Student: The target is a bacterial HEAT repeat-containing protein: MKMSEDAADNVRLAFVWACENIATNAPEIFCERLDLFYRLMQDKSERVRREAPEMFRVMGKRKPEYVLPYLEKLQRFAAHDSNPVVRIHSAGAIRITKKALEVNGHAADN

The starting nanobody is: QVQLQESGGGLVQAGGSLRLSCAASGTTLSRYFTGWYRQAPGKEREFVATISGKGATKYADSVKGRFTISRDNAKNTVYLQMNSLKPEDTAVYYCAVIELTGSLIQYWGQGTQVTVSS

Co-folded model of the target and the binder:
């Protein structure tokens, strides 16, 4: 069974949640797979769409450079999505990613 | 108004080298986070390399040891030296300058094509 594509929405949601937990400690696993979570932001299930941006928040904290190409897309969700939780989670992902990039820029001083 | 002009792309055989340049106007690159990203057909843009305002560098795992980002402050130009090129490096390469104060502001160049033949 393809957990991200074919299962009932509670299975796809559990997949996203598991990936978030794994990425918290091992973000490098997902650096080249962020396109999958962008697709899940467009999932038919509202529950899946609400959770998918949280993967970008988790990755944005540790690997903000990899999330950067998605920020414009996330901004459109944060501004225009009909679901308020999608808007909130997308905005949070943007904020955390920006903060991590700022910290990395200033950390070059020591 | 920030303007970014990429150059240095082209066709090269596997194992070869290219040097990309990104000349900036309307901003001072040493004050911002800048970098190189690439986009292969059918894919999203992906991270290649970044350099901070103070000169700290980061690289994607796929290019580490083969690519080097650098900056010439006198020319307000960022470079990407690409060695040991592989066919999977084929993409349009974009220069980006990132300002994260207040609103999210990203400046992107128009891109330069790099094609690596086997």
């Amino acid at each position: 069974m393809k957990m991200s594509e074919d299962a009932a929405d509670n299975v796809r949601l559990a997949f996203v949640w598991a990936c978030e937990n794994i990425a918290t400690n091992a973000p490098e696993i997902f650096c080249e797979r962020l396109d999958l979570f962008y697709r899940l932001m467009q999932d038919k299930s509202e529950r899946v769409r609400r959770e998918a941006p949280e993967m970008f928040r988790v990755m944005g904290k540790r690997k903000p450079e990899y999330v950067l190409p998605y920020l414009e897309k996330l901004q459109r969700f944060a501004a225009h999505d009909s679901n308020p939780v999608v808007r909130i989670h997308s905005a949070g992902a943007i904020r955390i990613t920006k903060k991590a990039l700022e910290v990395n820029g200033h950390a070059a001083d020591n | 108004q920030v303007q970014l002009q990429e150059s240095g792309g082209g066709l090269v055989q596997a194992g070869g080298s290219l040097r990309l340049s990104c000349a900036a106007s309307g901003t001072t690159l040493s004050r911002y986070f800048t970098g190189w990203y690439r986009q292969a057909p059918g894919k999203e843009r992906e991270f290649v390399a970044t350099i901070s305002g103070k000169g700290a560098t980061k690289y994607a795992d796929s290019v580490k040891g083969r690519f080097t980002i650098s900056r010439d402050n006198a020319k307000n130009t960022v470079y990407l030296q690409m060695n040991s090129l592989k066919p999977e490096d084929t993409a349009v390469y974009y220069c980006a300058v990132i300002e994260l104060t207040g609103s999210l502001i990203q400046y992107w160049g128009q891109g330069t094509q790099v094609t690596v033949s086997s």

Tutor: All structures and binding effects here are computed predictions, not measurements.

Student: If the binder carried S52R, numbering sequentially, would its predicted binding get stronger?

Tutor: No, predicted binding would stay about the same. Binder Ser52 only grazes target Gly105 and Ala108. Arginine instead lies against target Asn104 and hydrogen-bonds to its backbone, without net benefit, so serine stays.

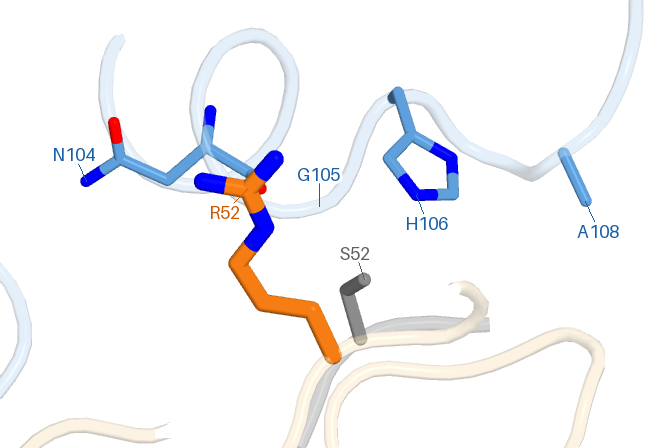
S52R, with the old side chain gray, the new one orange, and target Asn104, Gly105, His106 and Ala108 blue. The close-ups each come from a single predicted structure, whose polar contacts are dashed; only those that persist from model to model count as bonds in the text.

Student: Does modelled binding rise after F33Q?

Tutor: Yes, it is predicted to rise, making this mutant the current lead. In CDR1, Phe33 rests on target Glu65 and Leu101, which glutamine only brushes. Meanwhile, binder Ser52 gains contact with target Gly105 and a hydrogen bond to Ala107's backbone, and binder Ala56 meets that same alanine. Removing the ring may let CDR2 settle against this target segment.

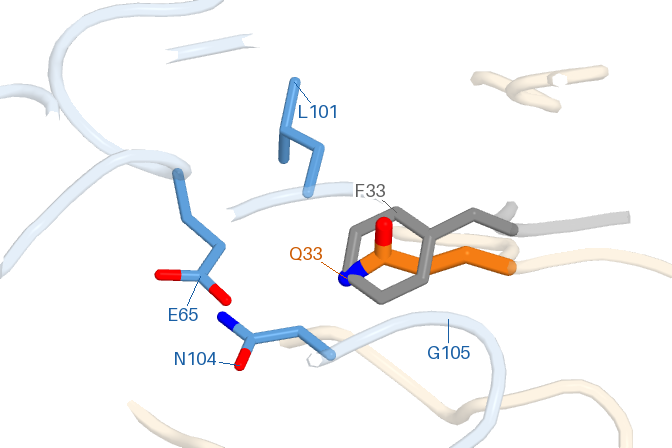
F33Q beside target Glu65, Leu101, Asn104 and Gly105.

Student: Is Y32N expected to increase affinity?

Tutor: No; a large decrease is expected. Binder Tyr32 has no consistent target contact, and the asparagine mutant cannot be placed reliably, so contacts don't explain the loss.

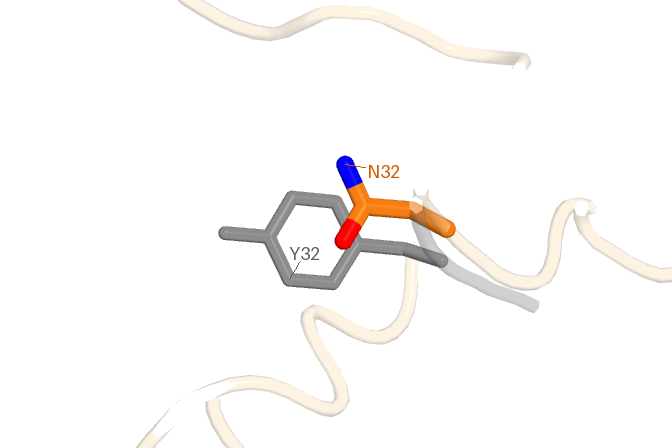
Y32N, with no target residue near enough to draw.

Student: Would ordering G55V give me a better binder?

Tutor: No, a much worse one is predicted. Binder Gly55 skims target Ala107 and Asp109, while valine leaves the binding arrangement uncertain. Its branched side chain may not suit this part of CDR2.

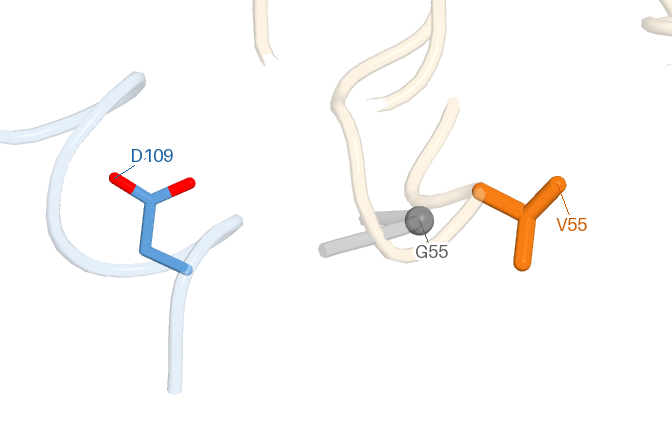
G55V near target Asp109.

Student: If the binder carried Q33L+G53Q+A56G+G102L, would modelled binding get stronger?

Tutor: Yes, it is predicted to strengthen, and this becomes the current lead. Binder Leu33 now sits against target Gly105. Binder Gln53 turns a glancing contact into a backbone-to-backbone hydrogen bond with that glycine and also bonds to target His106. Binder Gly56 pairs backbones with target Ala107, while binder position 102 loses its hydrogen bond to target Lys98. Gln53 looks useful, but no single swap can take the credit.

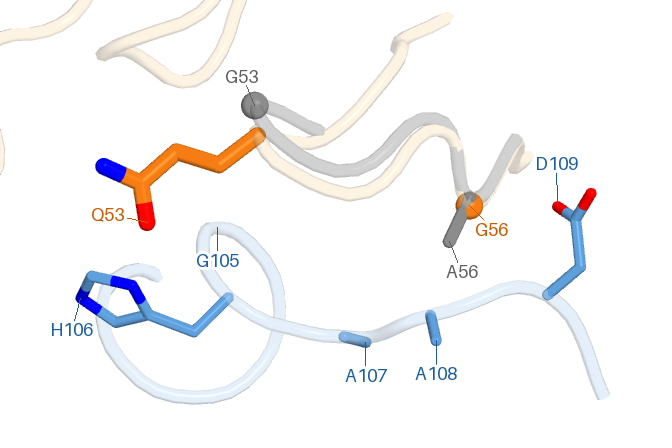
A56G and G53Q along target Gly105 through Asp109.

Student: Does computed binding rise after G55Y+G56S+L100I+L104K?

Tutor: No, it is predicted to fall steeply. The binder shifts, and its Tyr55 and Ser56 find no stable partner. Binder Ile100 keeps target Leu101 and Glu102 but loses Gly105. Binder Leu104 leaned on target Lys98, a contact lysine gives up, perhaps through charge repulsion. The swaps' effects cannot be separated.

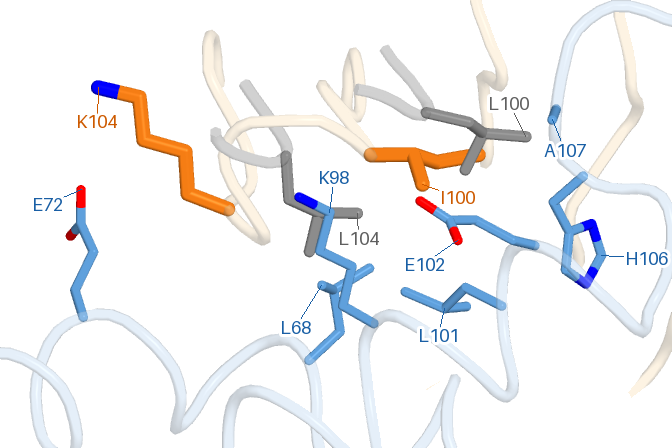
L100I and L104K near target Leu68, Lys98, Leu101 and Glu102.

Student: Is S52R expected to increase affinity in the current lead?

Tutor: No; a large decrease is expected. Arginine forms a salt bridge with target Asp109 but sacrifices serine's hydrogen bond to target Ala107, and binder Gln53 loses its bond to target Gly105. The swap was probably harmless earlier because those bonds had not yet formed.

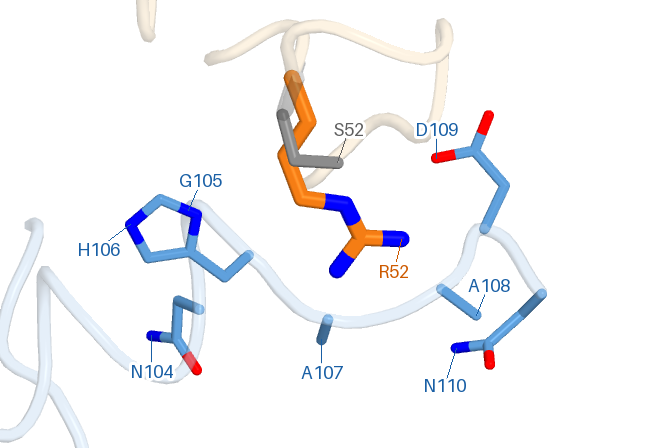
S52R beside target Asn104 through Asn110.

Student: Would ordering S52L+Q53G give me a better binder?

Tutor: No, the prediction is a far worse one. Binder Leu52 meets target Ala108, and binder Gly53 bonds through its backbone to target Asp109. These seem poor replacements for the hydrogen bonds that serine and glutamine made with target residues 105 to 107.

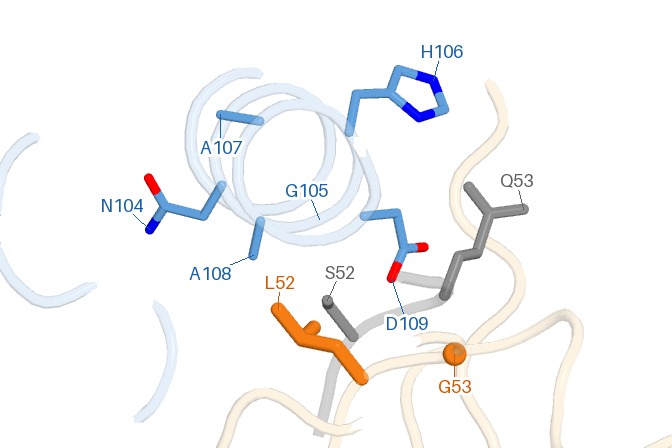
S52L and Q53G beside target Asn104 through Asp109.

Student: With G55Y alone, would predicted binding get stronger?

Tutor: No, it is expected to weaken greatly. Unlike glycine, tyrosine reaches target Val103 and Asn104, hydrogen-bonding to the former's backbone. But binder Ser52 and Gln53 lose their bonds to the target backbone, suggesting that accommodating the ring displaces CDR2.

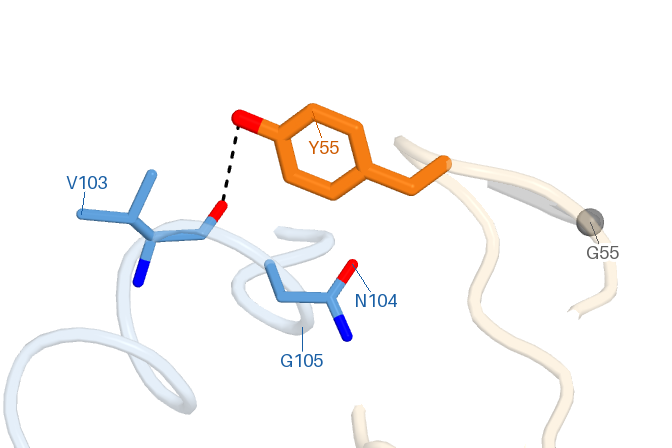
G55Y near target Val103, Asn104 and Gly105, with the old binder overlaid on the new pose.

Student: Does modelled binding rise after G55S?

Tutor: No, it stays flat in the prediction, so glycine remains. Like glycine, serine only brushes target Asp109. A small side chain apparently fits where valine and tyrosine do not.

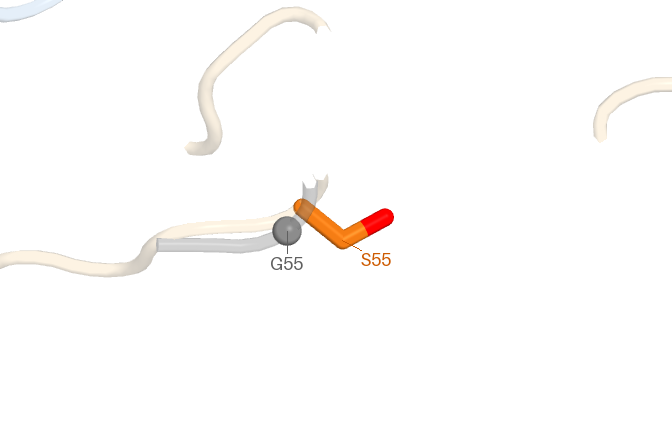
G55S, with no target residue within drawing range.

Student: Is G56A+L102G expected to increase affinity?

Tutor: Yes, an increase is expected, and this double reversion becomes the current lead. Binder Ala56 trades glycine's hydrogen bond for packing against target Ala107 and Ala108, suitable company for a methyl group. Binder Gly102 grazes target Glu102, where leucine had no lasting partner, and binder Ser103 gains a backbone hydrogen bond to target Lys98. Either swap, or both, could be responsible.

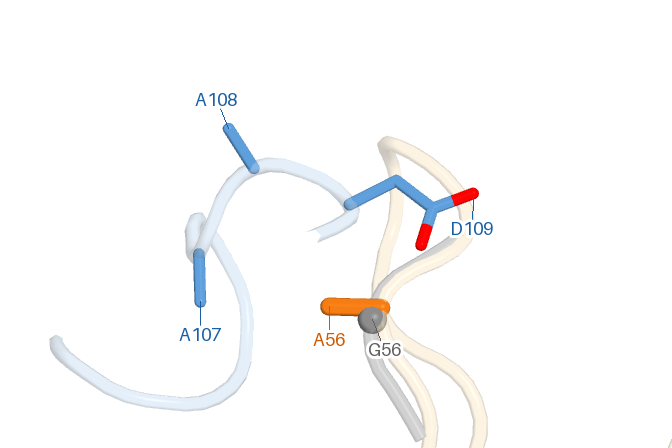
G56A beside target Ala107, Ala108 and Asp109.

Student: Would ordering Q53G+K54A+G55V+A56G give me a better binder?

Tutor: No, a much poorer one is predicted. All four positions disengage, losing hydrogen bonds to target Gly105 and His106 and packing against Ala107 and Ala108. Binder Leu100 regains target Leu101 and Glu102, which apparently cannot make up for CDR2 letting go.

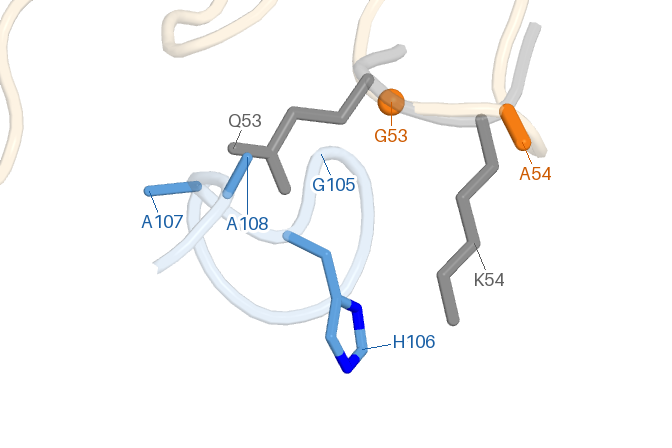
K54A and Q53G near target Gly105 through Ala108.

Student: If the binder carried S52T, would computed binding get stronger?

Tutor: No, it is predicted to weaken sharply. Threonine keeps a hydroxyl, yet loses serine's hold on target Gly105 and Ala107 and merely skims Ala108. Binder Gln53 also loses both hydrogen bonds. Even one extra methyl seems to crowd this spot.

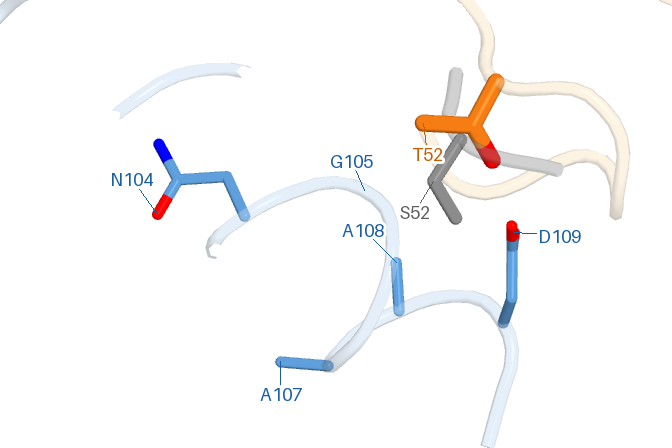
S52T near target Gly105, Ala107 and Ala108.

Student: Does predicted binding rise after L33I+A56P+L100I+L104A?

Tutor: No, predicted binding falls a long way. Both new isoleucines leave target Gly105 and rest on Leu101. Binder Pro56 loses target Ala107, while the shorter binder Ala104 keeps target Lys98 but not Leu101. Binder Ser52 and Gln53 again lose their bonds to the target backbone, though no one swap can be blamed.

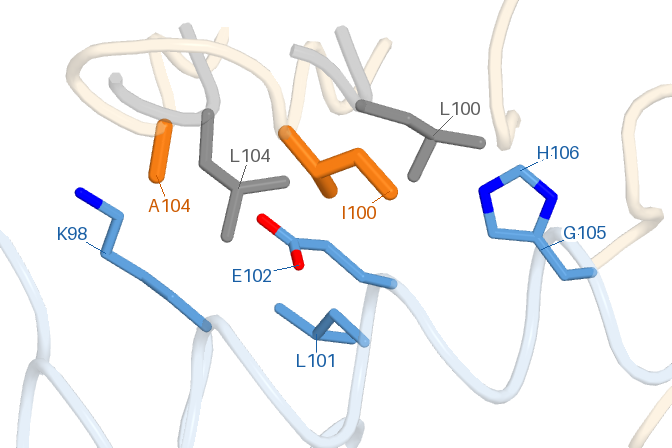
L100I and L104A near target Lys98, Leu101, Glu102, Gly105 and His106.

Student: Is G102R expected to increase affinity?

Tutor: No; essentially no change is expected, and glycine stays. Binder Gly102 lightly touches target Glu102, and arginine does little more with target Lys98. This side chain seems peripheral to the interface.

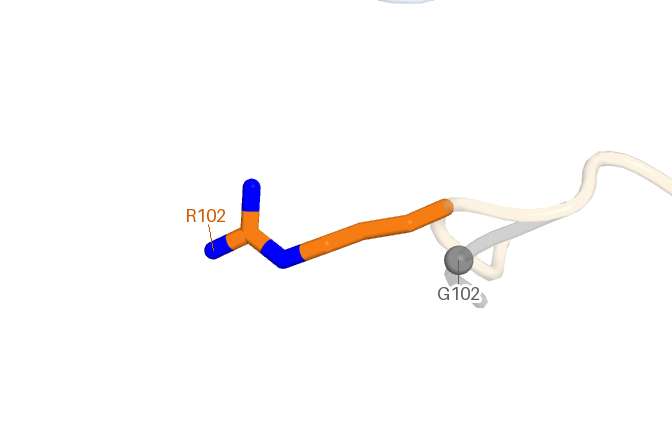
G102R, with no target residue close enough to show.

Student: Would ordering K54D give me a better binder?

Tutor: No, a far worse one is predicted. Binder Lys54 lies against target Ala107 and Ala108, whereas aspartate makes only faint contacts, and binder Ser52 and Gln53 lose their bonds to the target backbone. Aspartate may be too short, or repelled by target Asp109.

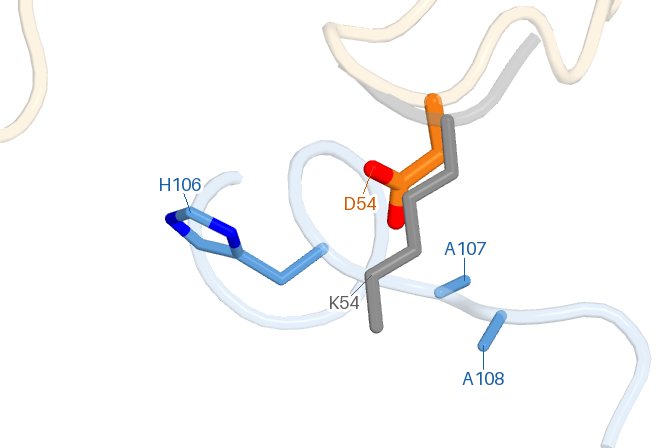
K54D beside target His106, Ala107 and Ala108.

Student: Which design comes out best overall?

Tutor: The current lead, which differs from the start by F33L+G53Q and is predicted to bind far better: QVQLQESGGGLVQAGGSLRLSCAASGTTLSRYLTGWYRQAPGKEREFVATISQKGATKYADSVKGRFTISRDNAKNTVYLQMNSLKPEDTAVYYCAVIELTGSLIQYWGQGTQVTVSS

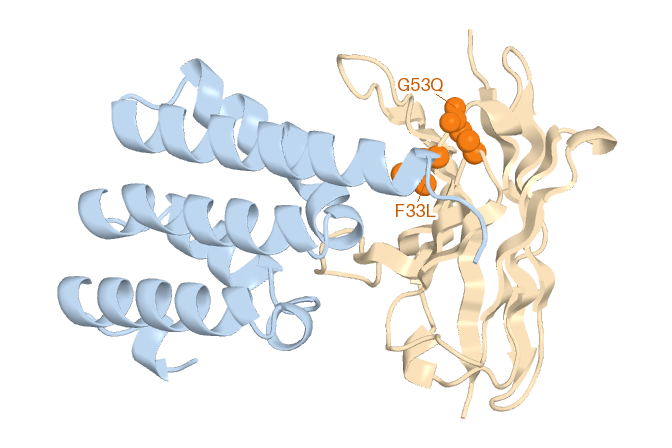
The final complex, with the target pale blue, the binder pale orange and the F33L+G53Q side chains as orange spheres.

Student: What does this target want from a binder?

Tutor: The predictions favor two contact areas. In one, binder framework residues Tyr37, Arg45 and Phe47 cover the target's helical patch of Glu65, Tyr66, Leu68 and Pro69, while binder Glu44 forms a salt bridge with target Lys73. These positions were not varied, so their preferences are untested.

In the other, CDR2 grips target Gly105 through Ala108, helped by binder Leu33 and Leu100. On the binder, the predictions favor a small hydrogen-bonding serine at 52, polar glutamine at 53, long lysine at 54, glycine or serine at 55 and compact alanine at 56, although the evidence for 53 and 56 comes from combined swaps. They disfavor enlarging Ser52, aspartate at 54, bulk at 55 and asparagine in place of Tyr32. Above all, they favor preserving the hydrogen bonds from binder Ser52 and Gln53 to the target backbone.